The target was the glycine cleavage system H protein from Clostridiales Family XVII. Incertae Sedis.

Target sequence: MATVSECNIPEDRYYWIDKHVWARRLAGDEIEVGITDPAQALAGKILVCRIKKVGRELKRGASAATLESGKWVGGVSTPVAGVISQINEAAENDPESLNRDPYGTWLFRLHASSPDEDLALLVTGADAVSLYQQKILQDGISCHHS

Starting antibody Fv, with heavy chain (HC) and light chain (LC) each numbered sequentially: VH: QVQLVQSGAEVKKPGSSVKVSCKASGGKSRSYSFSWVRQAPGQGLEWMGWIIILIGTTNYAQKFQGRVIITADESSNTAYMELNSLKSEDTAVYYCAKDMQLEIDFMIRIGLGPFDIWGQGTMVTVSS VL: DIVLTQTPLSLPVSLGDQASISCRSSQSILDSDGDTQLHWYLQKPGQSPKLLIYKVSNRDSGVPDRFSGSGSGTDFTLKISRVEAEDLGVYFCSQVDQKFTVTFGAGTKLELK

Backbone model:
Amino acid sequence: MATVSECNIPEDRYYWIDKHVWARRLAGDEIEVGITDPAQALAGKILVCRIKKVGRELKRGASAATLESGKWVGGVSTPVAGVISQINEAAENDPESLNRDPYGTWLFRLHASSPDEDLALLVTGADAVSLYQQKILQDGISCHHS
Amino acid sequence: QVQLVQSGAEVKKPGSSVKVSCKASGGKSRSYSFSWVRQAPGQGLEWMGWIIILIGTTNYAQKFQGRVIITADESSNTAYMELNSLKSEDTAVYYCAKDMQLEIDFMIRIGLGPFDIWGQGTMVTVSS
Amino acid sequence: DIVLTQTPLSLPVSLGDQASISCRSSQSILDSDGDTQLHWYLQKPGQSPKLLIYKVSNRDSGVPDRFSGSGSGTDFTLKISRVEAEDLGVYFCSQVDQKFTVTFGAGTKLELK
């Protein structure tokens, strides 16, 4: 696990760095999506998490969920196109779990329409860590864990 | 850079409803919050309500609660205001306005800024 | 609801005069983040309102530096150091509270003597 300014960037995820989302491929063309450690640090204490309903069809980049933290609101952009197949109600019921464990607290899963094409637009492995490190340093992001 | 373009003028009878649209276009930022403000002829500005289109949350001024419905279509970046049970005193120019947003990466601070962009206004005339 | 009281309601001026418009709130509008959501708009005849000053003292892009805003707590002022013909119209103050409820002052008409 690579760490920059105390931010964790696991090598076993695909990243859409500008949107601060991770994707993980599951069996059956399902893609699991959540927010990154830099995302939770930027958001601060997450008070509300609302995920769109199962069955919703989304284009790549469309908002699949919303997060609220104090006076800040953000959309969670899906990195792949598809139909929402599952939502994580535990994340909706305890939104602060996104702050504590962003990589263990998935938000939604999709049946992806073009998983190979969409995942090819993302970065993964050591390359993702290097590119995310640049973003973190450029934007002054700190994942303060104390 | 962002422009708000509203639907055209309307003439309505008392007791009917009106639905005014407001489409955001231009610029590179999407508008996440629209407000509706009206101005009766020769009068001041009166805020009616807002919508945060990203989360679908609305807030209505108490005077209009129960008569106004504000909706949005995120895909077309269009807000709508429907005012029901029209009376002659509802004759006014109806403006949509976007609040000024502060952004960080994927988060925005909304509902706390001024109205930095206004539509051209829609005249609604209610005549008996 | 927070009431904004503008004075004067009509302000006759000559071009080149200094003008001062008051906006007083019924209660403090300083929020818990240290922000004061007190804004000023100018509406010229037949036009939409346009943002002039936001958060008490910040000029919007393109607003001349002859416009200035000041104040704190309940007492706020818009000043124009040298009135020009393009400055004539109705000035509104507004506020946004912590529940995102918006109110406007009644307006101050800046007009030629």
């Amino acid at each position: 696990m690579a760490t920059v300014s105390e931010c964790n960037i696991p090598e076993d995820r695909y990243y859409w760095i500008d949107k601060h989302v991770w994707a993980r491929r599951l069996a059956g063309d399902e893609i699991e999506v959540g927010i990154t450690d830099p995302a939770q640090a930027l958001a601060g204490k997450i008070l509300v998490c609302r995920i769109k309903k199962v069955g919703r069809e989304l284009k790549r980049g469309a908002s699949a969920a919303t997060l609220e933290s104090g006076k800040w609101v953000g959309g969670v952009s899906t990195p792949v196109a598809g139909v929402i197949s599952q939502i994580n109600e535990a994340a909706e019921n305890d939104p602060e779990s996104l702050n504590r464990d962003p990589y263990g607290t998935w938000l939604f899963r999709l049946h992806a329409s073009s998983p190979d094409e969409d995942l090819a637009l993302l970065v993964t492995g050591a390359d993702a860590v290097s590119l995310y490190q640049q973003k973190i340093l450029q934007d002054g992001i700190s994942c303060h864990h104390s | 850079q962002v422009q708000l373009v509203q639907s055209g003028a309307e003439v309505k009878k008392p007791g009917s409803s009106v639905k005014v649209s407001c489409k955001a276009s231009g610029g590179k930022s999407r508008s996440y919050s629209f407000s509706w403000v009206r101005q009766a002829p020769g009068q001041g500005l009166e805020w009616m309500g807002w919508i945060i289109i990203l989360i679908g949350t609305t807030n209505y001024a108490q005077k209009f609660q129960g008569r106004v419905i504000i909706t949005a279509d995120e895909s077309s970046n269009t807000a709508y205001m429907e005012l029901n049970s029209l009376k002659s005193e509802d004759t006014a120019v109806y403006y949509c306005a976007k609040d000024m947003q502060l952004e960080i990466d994927f988060m925005i601070r909304i509902g706390l800024g001024p109205f930095d962009i206004w539509g051209q206004g829609t005249m609604v005339t209610v005549s008996s | 609801d927070i009431v904004l009281t503008q004075t004067p309601l009509s302000l006759p001026v000559s071009l080149g005069d200094q003008a001062s418009i008051s906006c007083r709130s019924s209660q403090s509008i300083l929020d818990s983040d240290g922000d004061t959501q007190l804004h000023w708009y100018l509406q010229k005849p037949g036009q939409s309102p346009k943002l002039l000053i936001y958060k008490v003292s910040n000029r919007d892009s393109g607003v001349p530096d002859r416009f200035s805003g000041s104040g704190s707590g309940t007492d706020f002022t818009l000043k124009i150091s040298r009135v020009e013909a393009e400055d004539l119209g109705v000035y509104f103050c507004s506020q946004v509270d912590q529940k995102f409820t918006v109110t406007f002052g009644a307006g101050t008409k800046l007009e030629l003597k």

All structures and binding changes here were predicted by computer, and none was measured.

The first variant carried HC I110L, in CDR-H3, where the isoleucine had only grazed the target's Lys71 and Val73. After this substitution, the binder was predicted to bind more loosely, and the starting sequence remained the working design. The variant could not be placed reliably on the target. Isoleucine branches at its beta carbon and favors an extended backbone, so moving the branch outward may have unsettled the loop.

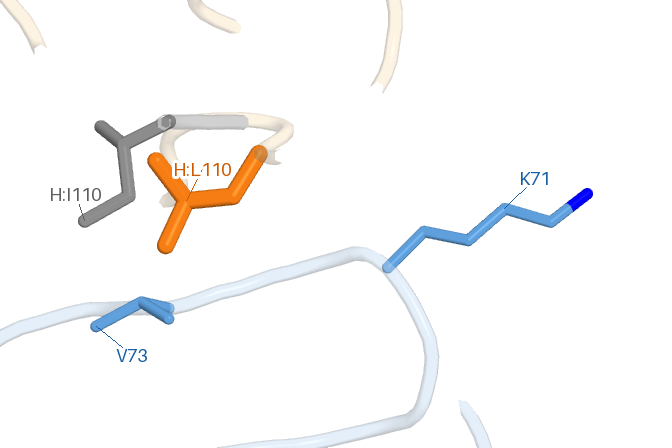
HC I110L, with the old side chain in gray, the new one in orange and the target's Lys71 and Val73 in blue. Each close-up shows one of several predicted models, with close polar atoms joined by dashes; the text counts only contacts that most of the models share.

HC D105Y/F106N changed adjacent CDR-H3 residues. HC Asp105 had hydrogen-bonded to the target's His20, touched Leu42 and formed a salt bridge with Lys135, while lying near the like-charged Asp139. HC Phe106 had rested against the target's His20 and Ala39. The bottom line was much poorer predicted binding, and the pair was dropped. No dependable model of the complex emerged. Crowding by tyrosine or the loss of a hydrophobic ring could each have been responsible.

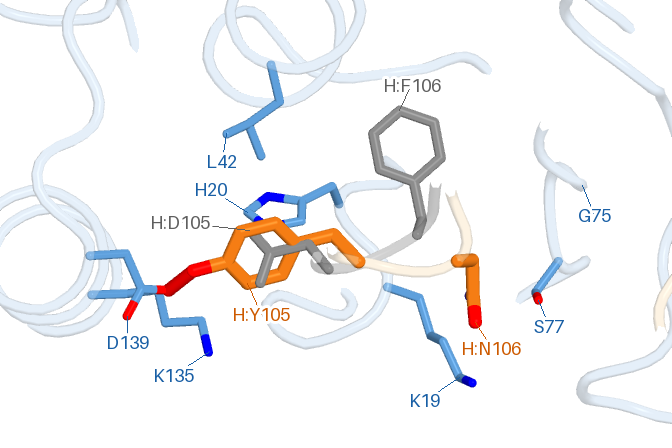
HC D105Y/F106N with the target's His20, Leu42, Lys135 and Asp139.

HC R30E reversed a charge in CDR-H1, at an arginine with no consistent target contact. I'd call it a predicted winner for binding, and it entered the working design. The glutamate merely brushed the target's Ser63. Elsewhere, HC Phe106 reached the target's Leu42, and HC Lys28 came near the like-charged Lys19. These contacts did not clearly explain the gain.

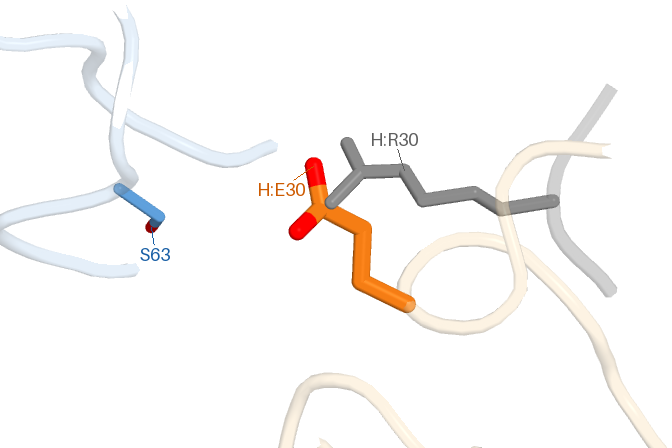
HC R30E near the target's Ser63, with the old binder laid onto the new pose.

LC D33Y replaced a CDR-L1 aspartate that had formed a salt bridge with the target's Lys71. With this change, the binder was expected to bind far more loosely, so the aspartate stayed. The variant's position on the target was uncertain. A bulky, neutral ring probably suited the surroundings of that lysine less well than a small acid did.

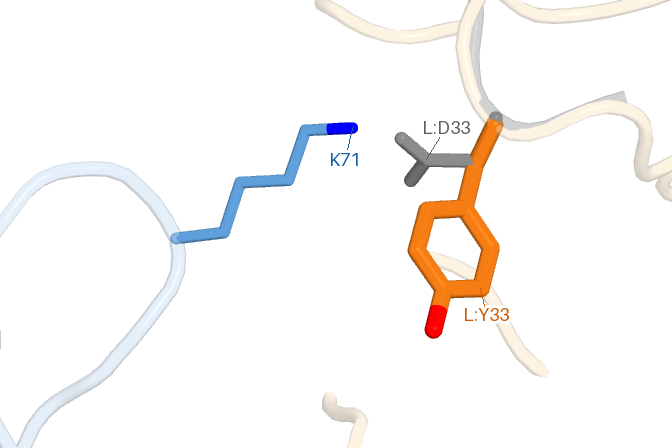
LC D33Y and the target's Lys71, with the variant laid onto the earlier design's pose.

HC I55M/I104L/M107F exchanged three hydrophobic residues. HC Ile55, in CDR-H2, had lain against the target's Thr66, Glu68 and Val73. In CDR-H3, HC Ile104 had touched the target's Trp72, and HC Met107 had nestled among Ala43, Trp72, Val73 and Gly74. The net result was far weaker computed binding, and all three were discarded. Without a trustworthy structure, no single substitution could be blamed. Since all remained hydrophobic, side-chain shape presumably mattered on this surface.

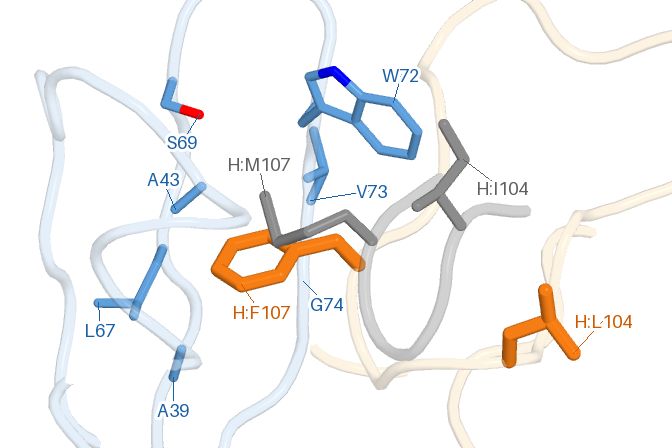
HC M107F/I104L with the target's Ala43, Trp72, Val73 and Gly74.

The next variant combined HC I104R with LC S32D. HC Ile104 had leaned on the target's Trp72, while LC Ser32, in CDR-L1, had only skimmed Lys71. I'd count the pair a winner for predicted binding, and both were carried forward. HC Arg104 kept the tryptophan contact and added hydrogen bonds to the backbone of the target's Leu42 and Ala43. LC Asp32 made no lasting contact, and HC Lys28 no longer sat near the target's Lys19. Arginine can lay its long stem against a ring while its tip donates hydrogen bonds to backbone carbonyls. That was a plausible source of the gain, although it was not tested alone.

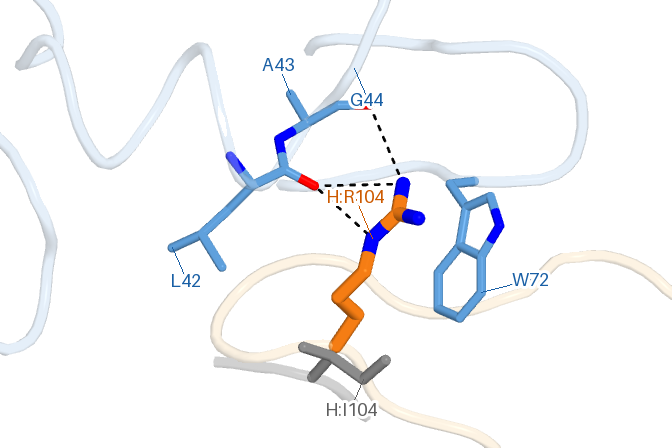
HC I104R with the target's Leu42, Ala43, Gly44 and Trp72.

HC M107G removed the side chain that had fitted against the target's Ala43, Trp72, Val73 and Gly74. After this substitution, the modelled binding was much looser, and methionine was kept. No reliable pose was found. Glycine presumably left a hydrophobic patch uncovered and made the loop more flexible. As a lone substitution, it gave direct evidence that this position mattered.

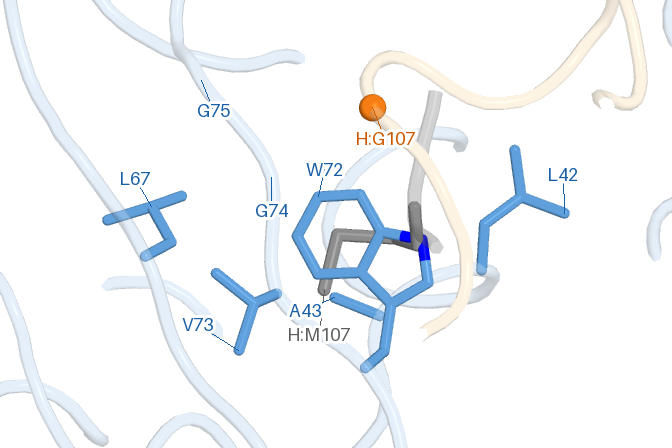
HC M107G with the target's Ala43, Trp72, Val73 and Gly74.

HC F106I/I110V trimmed two CDR-H3 side chains. HC Phe106 had been touching the target's Ala39 and Leu42. HC Ile110 by then had a backbone hydrogen bond to the target's Lys71 and lay against Val73. On balance, predicted binding was essentially unaffected, and the working design stood. HC Ile106 met the target's Lys19, His20 and Ala39, HC Val110 preserved the isoleucine's interactions, and LC Phe100 settled against the target's Lys71. Both replacements were hydrophobic and valine retained the beta branch, which may explain the tolerance.

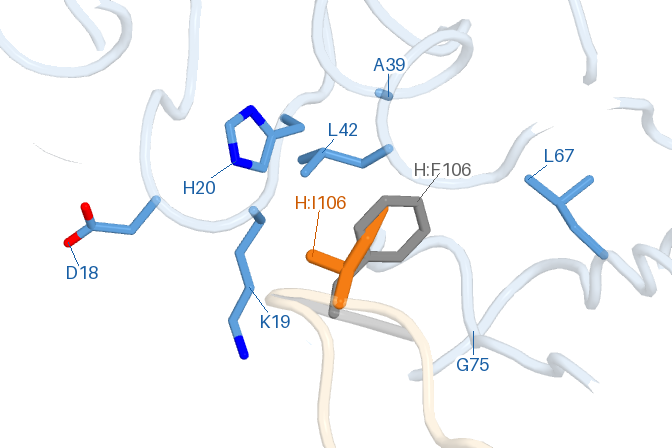
HC F106I with the target's Lys19, His20, Ala39 and Leu42.

HC L102I/D105G came together with LC V102I. HC Leu102, in CDR-H3, had just reached the target's Trp72, and LC Val102, in CDR-L3, had no regular contact. HC Asp105 had hydrogen-bonded to the target's His20 and touched Leu42, close to the negative Asp139. I'd call this variant a winner in the predictions, and all three substitutions were adopted. Neither isoleucine added a contact, and HC Gly105 only grazed the target's Leu42. HC Phe106, however, now lay against the target's His20 and Leu67, while LC Asp31 lost its salt bridge to Lys71. Removing the aspartate may have relieved repulsion and let the neighboring ring settle, though the credit belonged to the set.

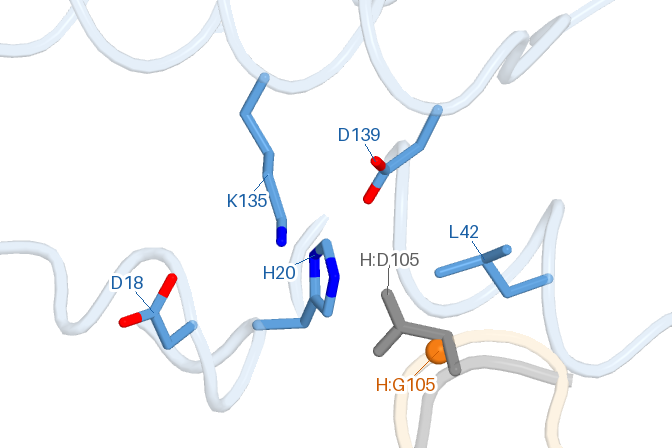
HC D105G with the target's His20, Leu42, Lys135 and Asp139.

HC R104Q/G105L revisited that stretch of loop. HC Arg104 had hydrogen-bonded to the backbone of the target's Leu42 and Ala43 and rested on Leu42 and Trp72, whereas HC Gly105 had scarcely met Leu42. After these substitutions, the binder was predicted to bind far more loosely, and neither was kept. The complex could not be modelled with confidence. Glutamine may have been too short to reach the backbone, or leucine, like the earlier tyrosine, too large for HC position 105.

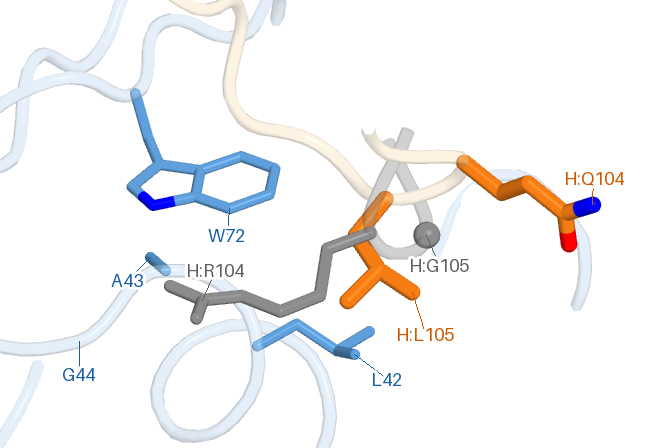
HC R104Q/G105L with the target's Leu42, Ala43 and Trp72, the variant laid onto the earlier design's pose.

In HC M107F/R109E, the methionine had covered the target's Ala43, Trp72, Val73 and Gly74. HC Arg109, also in CDR-H3, had lain along the target's Lys71 and Trp72 despite sharing the lysine's charge. The bottom line was much poorer expected binding, so the working design was unchanged. Locally the contacts looked attractive: HC Phe107 added the target's Leu67, HC Glu109 formed a salt bridge with Lys71, and HC Phe106 reached Gly75. Yet HC Leu54 left the target's Gly74 and Gly75, and HC Arg104 lost its hydrogen bond to Ala43. The rigid ring may have displaced its neighbors, consistent with the earlier variant containing it, but the glutamate could not be cleared.

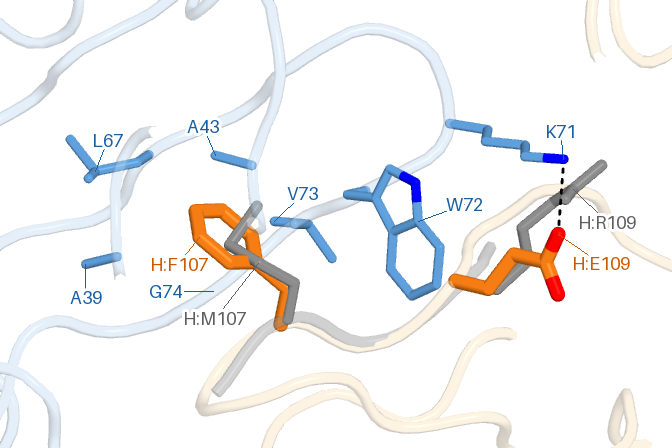
HC M107F/R109E with the target's Ala43, Leu67, Lys71 and Trp72.

HC L54F enlarged a CDR-H2 leucine that had spanned the target's Thr66, Val73, Gly74 and Gly75. I'd call it a loser for predicted binding, and leucine stayed. The ring touched only the glycines, and HC Ile55 lost the target's Glu68, although LC Asp31 regained its salt bridge to Lys71. Glycines leave a strand's surface flat and exposed, and leucine apparently fitted this one better.

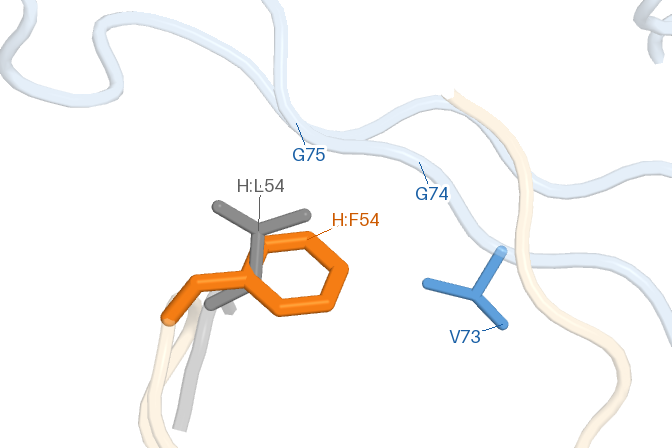
HC L54F with the target's Val73, Gly74 and Gly75, the old binder laid onto the new pose.

HC L54A/I102L/I110L altered the same leucine and two CDR-H3 isoleucines. HC Ile102 had brushed the target's Trp72, while HC Ile110 had touched Lys71 and Val73 and made a backbone hydrogen bond to Lys71. With these changes, computed binding became much looser, and the set was rejected. The new leucines kept those contacts, but HC Ala54 made no steady contact. HC Ile55 again lost the target's Glu68, and the salt bridge to Lys71 passed from LC Asp33 to LC Asp31. Alanine was probably too short, though HC I110L had already been unfavorable alone.

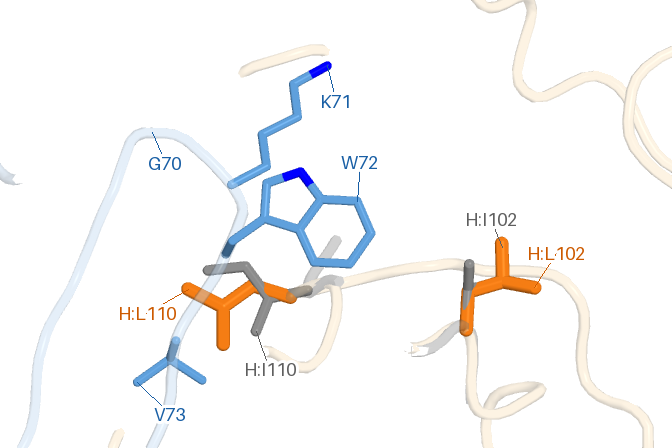
HC I110L/I102L with the target's Lys71, Trp72 and Val73.

HC T57R replaced a CDR-H2 threonine that had no consistent contact with the target. The upshot was improved predicted binding, and the arginine joined the working design. It formed a salt bridge with the target's Glu68, and the bridge from LC Asp31 to Lys71 returned. The long, positive side chain likely helped by reaching an acid that threonine could not, without displacing existing contacts.

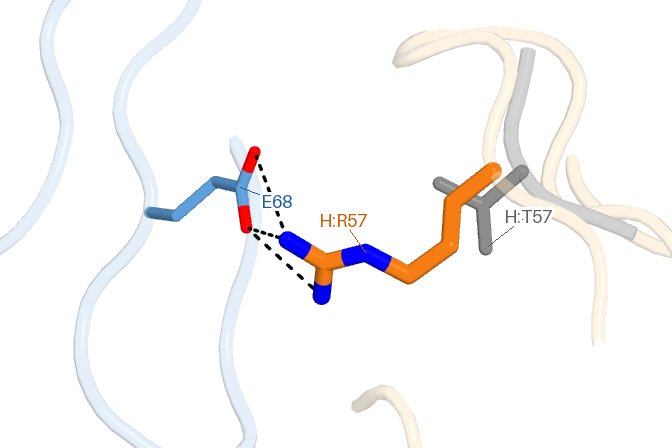
HC T57R with the target's Glu68.

HC G111T added a side chain at a CDR-H3 glycine that had not engaged the target. I'd call it neutral for modelled binding, and it was not carried forward. The threonine likewise stayed clear of the target, which probably explained the indifference. A salt bridge appeared between HC Glu74 and the target's Lys52, while that between LC Asp31 and the target's Lys71 disappeared.

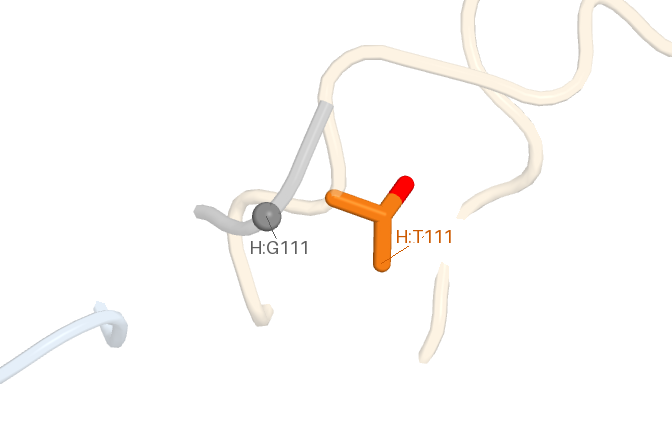
HC G111T, with no target residue close enough to be drawn.

HC P114G was paired with LC F100S. The CDR-H3 proline had no stable target contact, and the CDR-L3 phenylalanine had only grazed the target's Lys71. After these substitutions, the binder was predicted to bind tighter, and both were retained. Neither new residue made a steady contact, and LC Asp33 lost its salt bridge to the target's Lys71. The contacts therefore did not explain the gain, though smaller residues may have let the loops settle differently.

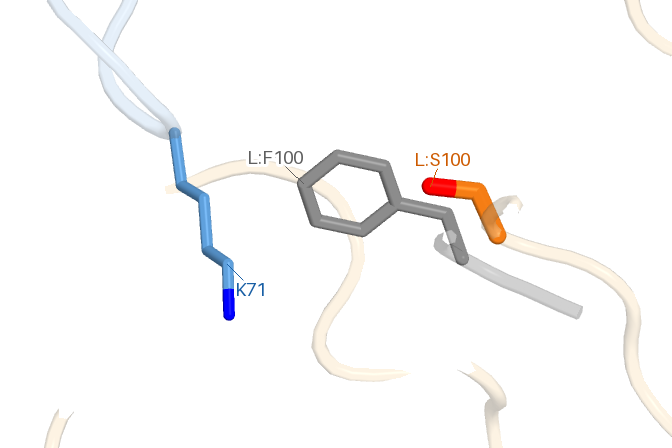
LC F100S with the target's Lys71.

HC F106I/M107P changed the middle of CDR-H3. HC Phe106 had lain against the target's His20, Ala39, Leu67 and Gly74, and HC Met107 against Ala43, Trp72, Val73 and Gly74. The bottom line was far poorer predicted binding, and the pair was dropped. No credible pose was obtained. Isoleucine had been tolerated at HC position 106 in an earlier background, so proline was the likelier cause. It lacks methionine's reach and could have distorted the backbone beside HC Ile108, which hydrogen-bonded to the target's Val73.

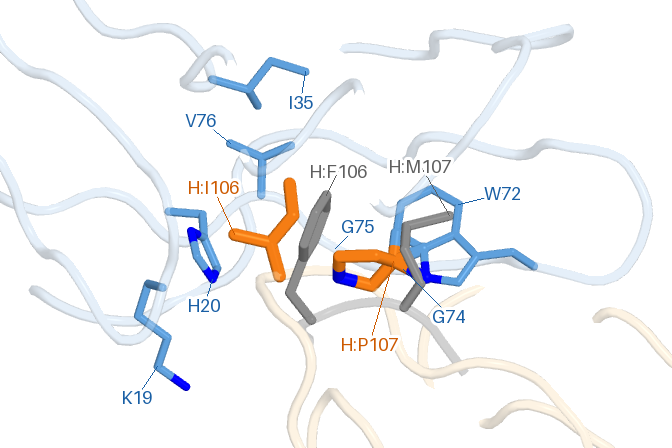
HC F106I/M107P with the target's His20, Trp72, Gly74 and Gly75.

The best design overall carried HC R30E/T57R/L102I/I104R/D105G/P114G and LC S32D/F100S/V102I. It was predicted to bind far better than the starting antibody, with a confidently modelled interface.

Its sequences were: VH: QVQLVQSGAEVKKPGSSVKVSCKASGGKSESYSFSWVRQAPGQGLEWMGWIIILIGRTNYAQKFQGRVIITADESSNTAYMELNSLKSEDTAVYYCAKDMQIERGFMIRIGLGGFDIWGQGTMVTVSS VL: DIVLTQTPLSLPVSLGDQASISCRSSQSILDDDGDTQLHWYLQKPGQSPKLLIYKVSNRDSGVPDRFSGSGSGTDFTLKISRVEAEDLGVYFCSQVDQKSTITFGAGTKLELK

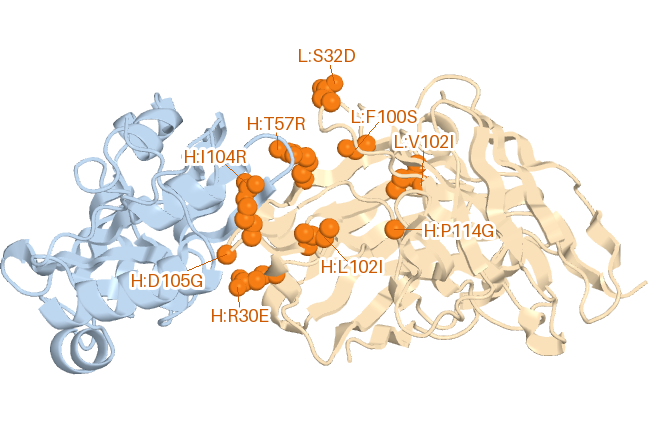
The final complex, with the target in pale blue, the binder in pale orange and side chains that differ from the start as orange spheres.

The predictions favored a binder whose CDR-H3 ran along the target's Lys71 to Gly74, with backbone hydrogen bonds from HC Ile108 to Val73 and from HC Ile110 to Lys71. They favored flexible methionine at HC 107, against the target's Ala43 and Trp72, a hydrophobic residue at HC 106, near His20 and Ala39, and a beta-branched one at HC 110. In CDR-H2, leucine at HC 54 suited the target's Thr66, Gly74 and Gly75, supported by HC Ile55.

Around that core, the predictions favored arginine at HC 104 for the backbone of the target's Leu42 and Ala43, glycine at HC 105, arginine at HC 57 for the target's Glu68, and CDR-L1 aspartates near its Lys71. They argued against glycine at HC 107, phenylalanine at HC 54, leucine at HC 110 and tyrosine at LC 33. Combinations that shrank HC 54, put bulk at HC 105, or placed phenylalanine or proline at HC 107 were also disfavored, even where a new salt bridge came with them.